# Fitting an antibody to an HNH endonuclease

A glutamate projects from a helix of the target, an HNH endonuclease, and the starting antibody Fv surrounds it with a tyrosine, an arginine and a stretch of loop backbone.

Target sequence: MEENKEAIREFYATCAFPKEGKKKKKKKKQNGWKGKAHRRCRYTGRTCAERHELFYGSGKHQISIDLGFQVDLCPPIHRLFHGIVGKADLEALNVPGMFPDPKKWAAKEVEELRQGCQESWEAKQTELGITPEEARARWIELIGRSYL

Starting Fv: VH: QVQLVQSGAEVKKPGASVKVSCKASGYIPVLQRISWVRQAPGQGIEWMGWIRLRSGTKNYAQKVQGRVTMTTDRSTSTAYMDLRSLRSDDTAVYYCAREEYKLRKDGFEYNPFDVWGQGTTVTVSS VL: DVVMTQSPLSLPVTLGQPASISCRSSQSLVSGMGYTYLNWFQQRPGQSPRRLIYKVSNRDSGVPDRFSGSGSGTDFTLKISRVEAEDVGFYYCMQSNIFPATFGGGTKVEIK

Structure prediction before any mutation:
């Protein structure tokens, strides 16, 4: 409770041009593309990172939220993960390996992050006594394909 | 549980190259990185770069870019660091260390440098 | 890059007495609900570094409780409540909040 108030104050204090005051009293905020002051970009460390779900479409967005298949990204990289290339904004970040082909870099990162999600989830299933073969089958049913 | 075992000491002349290996035991998660650092005699620790052992995705420190190549052999769970055009100030103990990423309910938790190799002394002298 | 400044560079201590090592970062490492990845490493003579503390104040498994970490923002401290002979060596702080990870210059702890 107290930490959420502190984080909200820091969000408004640290983010450029914060949206002021008109926030409706919603019960729970959807995780999503809005930046939060306490979230740091995985690749740049910049604050006000937006939370990106690694699996989306056909109900997978909620699965990603529920299971924590998420990564925090500064806005230019978040747009890049969605296929939107802002070359000047990306160049200014100095992310090693991103250039000369930011889309290729992002695709490789997304694939590896998705592999990490599957690997971790299947390991949790086997910890609970489910065979690796069945864990894989359940993953494919849940997400739609294997990334491993 | 995970151990990192490095190759033995090397003595090299200026202008030569050295290739240090780092073999990881046990299961290697997809997102795990092997970082390479070095420590010159009487000096602090300098980061050189990292590589993901499973994929070969890598990044180098700007200071050594152009002289370093990091590679992996997935079949032997071994990471390699190749430093070229050696100079006397490259004399150092070279370490590999792992950076772990574990998925939690609220995303990936980063766990830096929790396991270190034993070190590889590289001496560059005329 | 974030510069990590340690003090003192050399810390002679008497056995059984406390020791305190300071680490300052050139940038704030986190505010709010995010994690601060400020870590402390011990390097005994002739050995590789060993992580003692992660995320400011969490002791790694097998690290004696005489070691404690604290701090926030730009100022961090490693304390040894009662120095033992085995604590001789170098101590390094390291931040991994802001790419690239960077180490402090080290503090030599020795028995006087």
């Amino acid at each position: 409770m107290e930490e959420n108030k502190e984080a909200i104050r820091e969000f408004y204090a640290t983010c450029a041009f914060p949206k002021e005051g008109k926030k409706k009293k919603k019960k729970k905020k959807q995780n999503g593309w809005k930046g939060k002051a306490h979230r740091r970009c995985r690749y740049t460390g910049r604050t006000c990172a937006e939370r990106h779900e690694l699996f989306y479409g056909s109900g997978k967005h909620q699965i990603s939220i529920d299971l924590g298949f998420q990564v925090d990204l500064c806005p230019p990289i978040h747009r890049l993960f969605h296929g939107i290339v802002g070359k000047a904004d990306l160049e200014a970040l100095n992310v090693p390996g991103m250039f000369p082909d930011p889309k290729k870099w992002a695709a490789k990162e997304v694939e590896e992050l998705r592999q990490g999600c599957q690997e971790s989830w299947e390991a949790k299933q086997t910890e609970l006594g489910i065979t690796p073969e069945e864990a894989r089958a359940r993953w494919i049913e849940l997400i739609g394909r294997s990334y491993l | 549980q995970v151990q990192l075992v490095q190759s033995g000491a090397e003595v090299k002349k200026p202008g030569a190259s050295v290739k240090v290996s780092c073999k990881a035991s046990g299961y290697i998660p997809v997102l795990q990185r092997i970082s390479w650092v070095r420590q010159a005699p009487g000096q602090g620790i300098e980061w050189m770069g990292w590589i993901r052992l499973r994929s070969g995705t890598k990044n180098y420190a700007q200071k050594v870019q152009g002289r370093v190549t990091m590679t992996t052999d997935r079949s032997t769970s071994t990471a390699y660091m190749d430093l070229r055009s050696l100079r006397s100030d490259d004399t150092a103990v070279y370490y590999c260390a792992r950076e772990e990423y574990k998925l939690r309910k609220d995303g990936f938790e980063y766990n830096p440098f929790d396991v270190w190799g034993q070190g590889t002394t590289v001496t560059v002298s005329s | 890059d974030v510069v990590m400044t340690q003090s003192p560079l050399s810390l002679p201590v008497t056995l059984g007495q406390p020791a305190s090592i300071s680490c300052r970062s050139s940038q704030s490492l986190v505010s709010g609900m995010g994690y601060t990845y400020l870590n402390w490493f011990q390097q005994r003579p002739g050995q590789s570094p060993r992580r003692l503390i992660y995320k400011v104040s969490n002791r790694d498994s097998g690290v004696p409780d005489r070691f404690s970490g604290s701090g926030s923002g730009t100022d961090f401290t490693l304390k040894i409540s009662r120095v033992e002979a085995e604590d001789v060596g170098f101590y390094y702080c390291m931040q991994s909040n802001i790419f690239p990870a960077t180490f402090g210059g080290g503090t030599k702890v020795e028995i006087k």

All structures here, and all judgments of whether a mutation strengthens, weakens or preserves binding, are computed rather than measured. Numbering is sequential along each chain, and residues without a heavy-chain or light-chain label belong to the target. Each design is made from the best so far, called the template.

## Design 1: heavy-chain T57V + N59Q

In CDR-H2, heavy-chain Thr57 hydrogen-bonds to Glu112, and heavy-chain Asn59 rests against Pro96. The prediction is a worse binder.

The glutamine stays on Pro96, but the valine, lacking a hydroxyl, lies against Lys108 instead. The pose shifts, and CDR-H3 loses contacts with the helix. The missing hydrogen bond may be responsible.

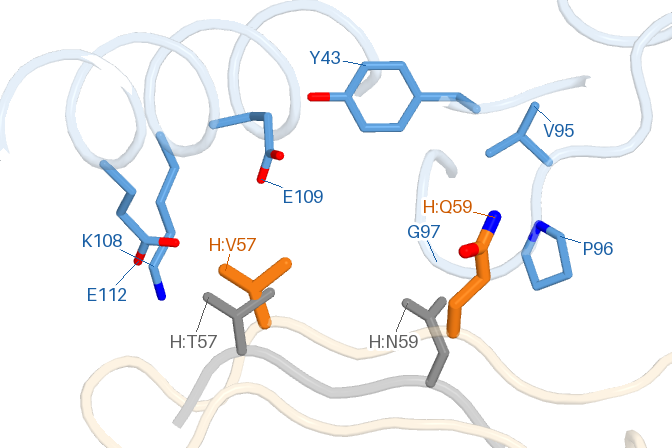
Heavy-chain T57V + N59Q near Pro96, Lys108 and Glu112, with old side chains gray, new ones orange and target residues blue. Dashes in these pictures mark polar contacts in a single prediction; the text goes by what most predictions agree on, which may be fewer bonds.

## Design 2: light-chain L29I + I98L

Light-chain Leu29 in CDR-L1 grazes Arg40, while light-chain Ile98 in CDR-L3 grazes Arg40 and Thr44. Modelling indicates unaltered binding, and the template stays.

The new isoleucine has no persistent partner, and the new leucine only brushes Gly45. Reshaping these marginal side chains apparently matters little.

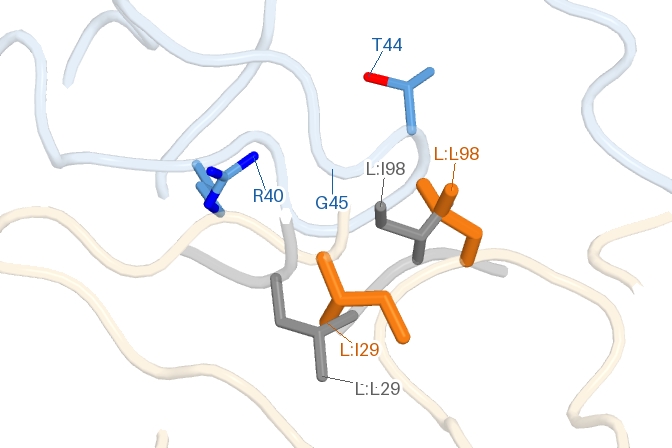
Light-chain L29I + I98L with Arg40, Thr44 and Gly45.

## Design 3: light-chain V30L + N97T

Light-chain Val30 in CDR-L1 and light-chain Asn97 in CDR-L3 both skim Arg40, the latter also Gly45. With the mutations, the complex is predicted to form more readily, and this design becomes the template.

The leucine reaches Ala7 and hydrogen-bonds through its backbone to Arg40, against which the threonine packs. CDR-H3 also gains backbone bonds to Arg51 and Gly68. A closer fit around Arg40 plausibly helps, although neither mutation can be credited alone.

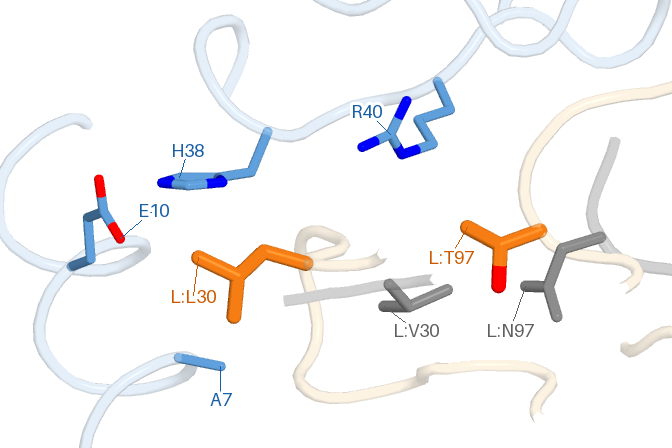
Light-chain V30L + N97T with Ala7, His38 and Arg40.

## Design 4: heavy-chain R54K + light-chain S28K

Heavy-chain Arg54 in CDR-H2 forms a salt bridge with Glu119, and the backbone of light-chain Ser28 in CDR-L1 bonds to Arg40. The computed result is a worse binder.

The light-chain lysine pairs with Glu10, but the heavy-chain lysine scarcely reaches Glu119. Positive charge alone may not replace arginine's longer reach and broad guanidinium group.

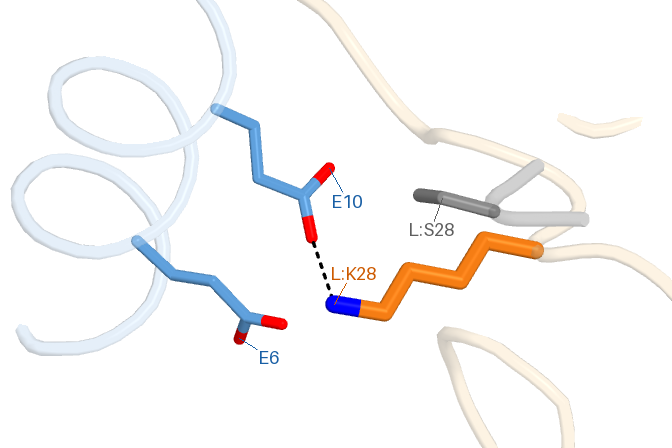
Light-chain S28K with Glu6 and Glu10.

## Design 5: heavy-chain D106Y + light-chain M33K

Heavy-chain Asp106 in CDR-H3 bonds to Arg51 through its backbone, while light-chain Met33 in CDR-L1 has no stable contact. The model reports improved binding, so both mutations enter the template.

The tyrosine merely brushes Arg51, Gly68 and Gln70, and the lysine finds no lasting partner. These contacts do not explain the gain.

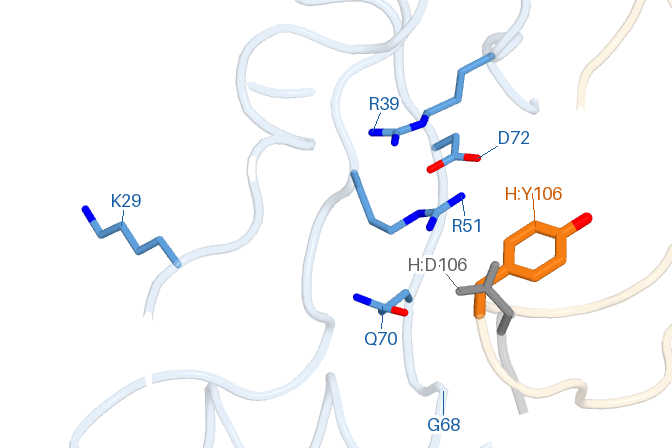
Heavy-chain D106Y with Arg51, Gly68 and Gln70.

## Design 6: heavy-chain I28N + V30I

In CDR-H1, heavy-chain Ile28 grazes Glu119. Heavy-chain Val30 lies against Gln115 and Glu119, its backbone bonding to the latter. After mutation, the complex is expected to form far less readily.

The new isoleucine preserves the valine's contacts, whereas the asparagine holds none, and backbone bonds to His38 and Gly68 disappear elsewhere. Perhaps the hydrophobic heavy-chain Ile28 supports the loop's shape.

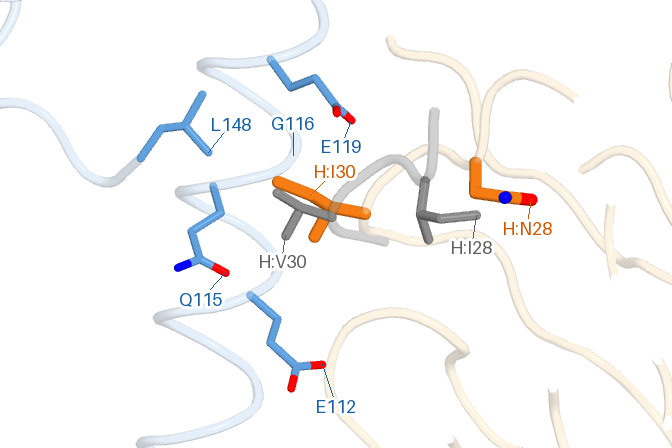
Heavy-chain I28N + V30I with Gln115 and Glu119.

## Design 7: heavy-chain V30F + G56D

Heavy-chain Val30 sits on Gln115 and Glu119, while heavy-chain Gly56 in CDR-H2 has no regular partner. The pair gives a poorer predicted binder.

The phenylalanine keeps the backbone bond but packs against Glu112 and Gln115, and heavy-chain Tyr27 loses its packing against Glu119. The aspartate hardly meets Lys108. Either the ring's bulk or a negative charge near an acidic helix could be the cause.

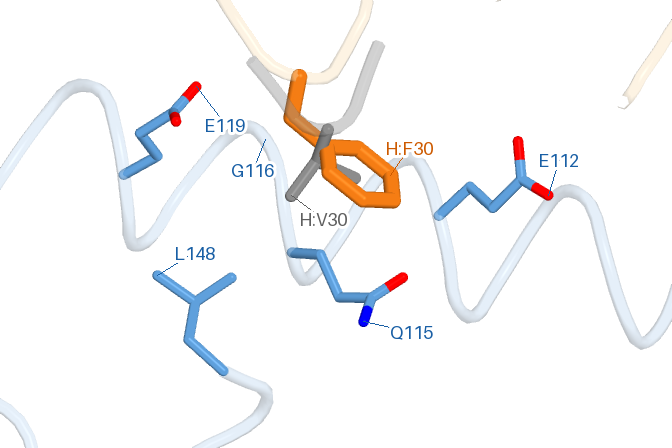
Heavy-chain V30F with Glu112, Gln115 and Glu119.

## Design 8: heavy-chain K58R + light-chain S31P

Heavy-chain Lys58 in CDR-H2 brushes target Phe99. Light-chain Ser31 in CDR-L1 bonds to the His38 backbone and leans on Arg40. The calculation shows impaired binding.

The new arginine makes no consistent contact, the proline only skims Arg40, and CDR-L3 loses its backbone bond to Thr44. Proline restricts backbone geometry and may disturb both light-chain loops.

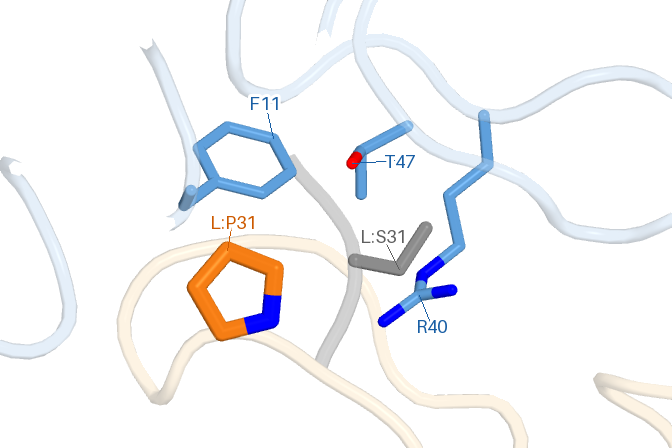
Light-chain S31P with Phe11, Arg40 and Thr47, the old binder laid onto the new pose.

## Design 9: heavy-chain Y27K + V30I

Heavy-chain Tyr27 and heavy-chain Val30 both pack against Glu119 and hydrogen-bond to it. The mutant complex is predicted to form about as readily, leaving the template in place.

The lysine lets go of Glu119, while the isoleucine again mimics valine. The tyrosine therefore looks dispensable, and I28N becomes the likelier cause of the large loss in design 6.

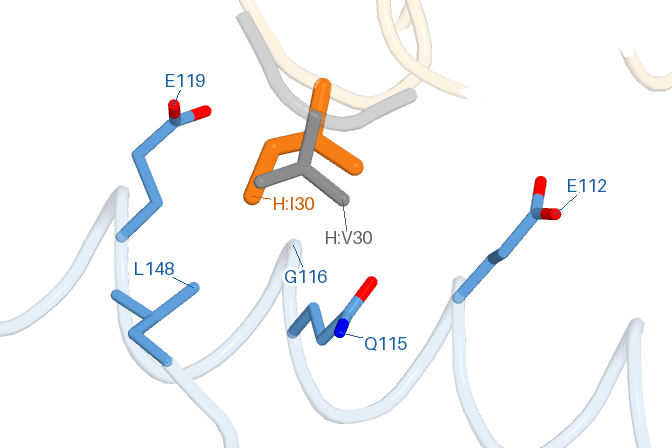
Heavy-chain V30I with Gln115, Gly116 and Glu119.

## Design 10: heavy-chain Y106W + F108S

In CDR-H3, heavy-chain Tyr106 lightly touches Arg51, Gly68 and Gln70, and heavy-chain Phe108 covers Gly116 and Cys117. The modelled outcome is a worse binder.

Neither replacement holds a contact. The pose moves, and heavy-chain Leu103 leaves Phe69 and Ser120 for Cys117. Glycine leaves room on a helix for a ring that serine cannot replace, a likely explanation, though the tryptophan may contribute.

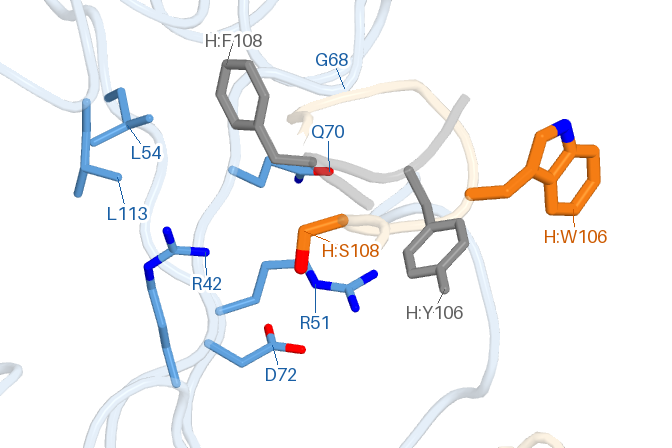
Heavy-chain Y106W + F108S with Arg51, Gly68, Gln70 and Leu113.

## Design 11: heavy-chain Y110L + light-chain G32L

Heavy-chain Tyr110 in CDR-H3 has no settled contact, and light-chain Gly32 in CDR-L1 pairs backbone to backbone with His38. Modelling returns essentially unaltered binding, and neither mutation is kept.

The light-chain leucine retains that bond and adds packing against Lys36 and Arg39, but CDR-H3 loses its backbone bonds to Gly68. The changes may cancel, or each may matter little.

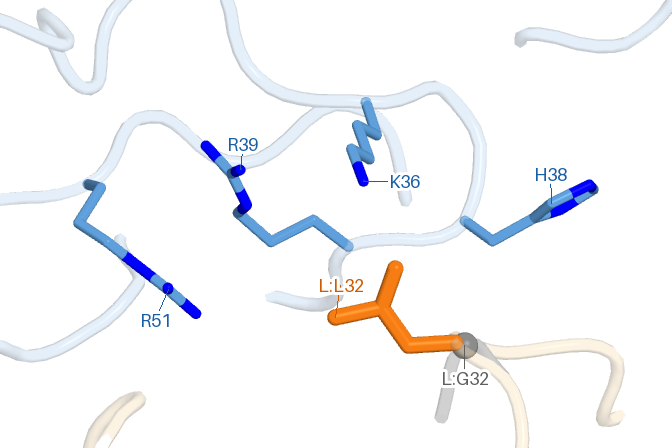
Light-chain G32L with Lys36, His38 and Arg39.

## Design 12: heavy-chain Y101M + light-chain F99S

Heavy-chain Tyr101 in CDR-H3 rests on Arg42. Light-chain Phe99 in CDR-L3 contacts Met98 and Thr44, sharing a backbone bond with the latter. No appreciable change in binding is predicted, so the template stands.

The methionine still covers Arg42. The serine gives up Met98 but holds Thr44 and bonds to the Tyr43 backbone, suggesting that neither ring is essential.

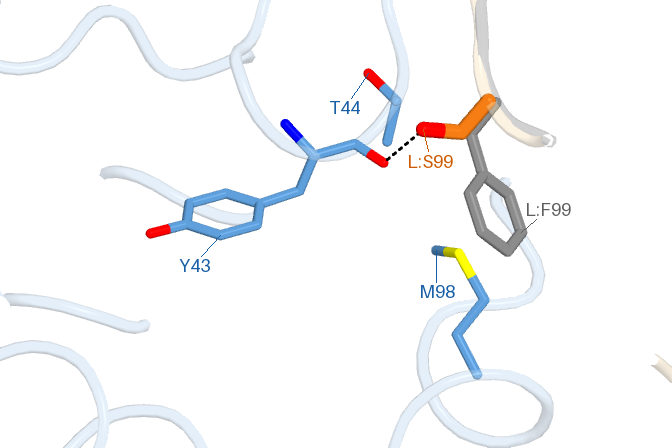
Light-chain F99S with Tyr43, Thr44 and Met98.

## Design 13: heavy-chain R52H + light-chain L29G

Heavy-chain Arg52 in CDR-H2 forms salt bridges with Glu109 and Glu112, while light-chain Leu29 grazes Arg40. Upon mutation, the complex is computed to form far less readily.

The pose is too uncertain for contacts to be read. Histidine, shorter and mostly neutral, probably cannot bridge the glutamates, and glycine may also loosen CDR-L1.

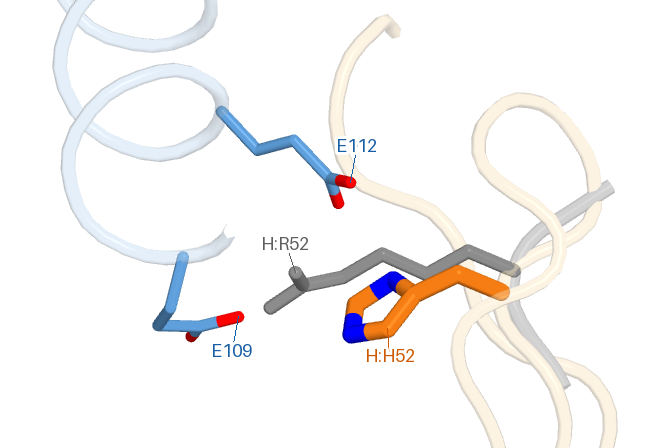
Heavy-chain R52H with Glu109 and Glu112, the variant laid onto the template's pose.

## Design 14: heavy-chain Y106D + light-chain S31D

Heavy-chain Tyr106 skims Arg51, Gly68 and Gln70, and light-chain Ser31 engages His38 and Arg40. The prediction is a comparable binder, and the template is retained.

The heavy-chain aspartate brushes Arg51, and the light-chain one brushes His38 and Arg40. Attraction to these arginines might offset the lost hydrogen bonds. Tolerance of this reversion also cautions against crediting design 5 to the tyrosine alone.

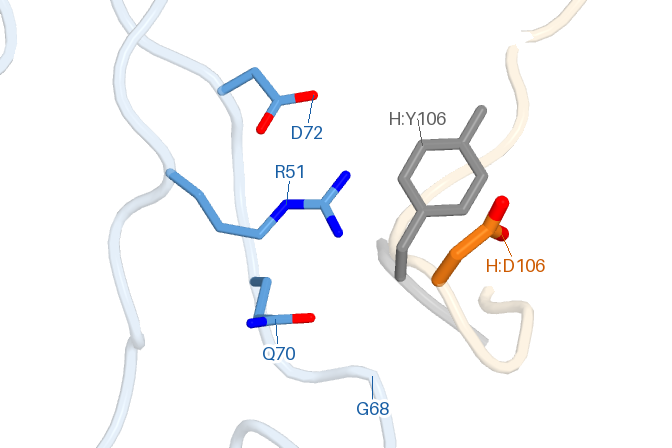
Heavy-chain Y106D with Arg51, Gly68 and Gln70.

## Design 15: heavy-chain L31Q + Y110V

Heavy-chain Leu31 in CDR-H1 nestles among Glu112, Leu113 and Gly116, whereas heavy-chain Tyr110 lacks a steady partner. The model indicates impaired binding.

The glutamine still touches Leu113 and bonds to Arg42 and the Glu112 backbone. The valine grazes Arg42, which heavy-chain Tyr101 no longer covers. The new hydrogen bonds may not repay the lost packing and the cost of burying an amide.

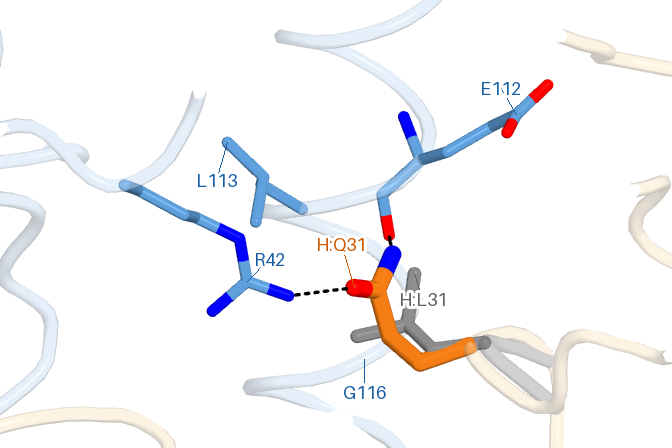
Heavy-chain L31Q with Arg42, Glu112, Leu113 and Gly116.

## The resulting Fv and what the target favors

Design 5 is the best overall, predicted to bind far better than the start. It carries heavy-chain D106Y and light-chain V30L + M33K + N97T.

Final Fv: VH: QVQLVQSGAEVKKPGASVKVSCKASGYIPVLQRISWVRQAPGQGIEWMGWIRLRSGTKNYAQKVQGRVTMTTDRSTSTAYMDLRSLRSDDTAVYYCAREEYKLRKYGFEYNPFDVWGQGTTVTVSS VL: DVVMTQSPLSLPVTLGQPASISCRSSQSLLSGKGYTYLNWFQQRPGQSPRRLIYKVSNRDSGVPDRFSGSGSGTDFTLKISRVEAEDVGFYYCMQSTIFPATFGGGTKVEIK

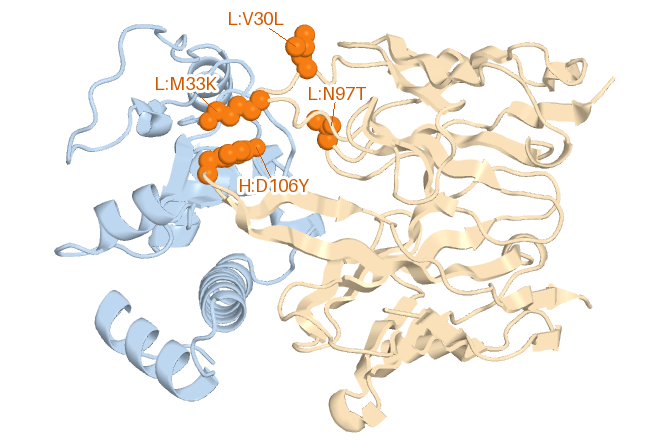
The final complex, with the target pale blue, the binder pale orange and the mutated side chains as orange spheres.

Along the acidic helix, the predictions favor arginines at heavy-chain positions 52 and 54, facing Glu109, Glu112 and Glu119, and a hydroxyl at heavy-chain 57. The helix's nonpolar patch appears to suit hydrophobic residues such as heavy-chain Leu31 and heavy-chain Phe108. Around Arg40, the favored combination is light-chain Leu30 with light-chain Thr97. Heavy-chain positions 27 and 101 and light-chain positions 32 and 99 seem more permissive.

Because the mutations come in pairs, each warning is an inference. The predictions argue against shortening those arginines, putting polar residues at heavy-chain 28, 31 or 108, combining a ring at heavy-chain 30 with an acid at heavy-chain 56, and placing proline at light-chain 31.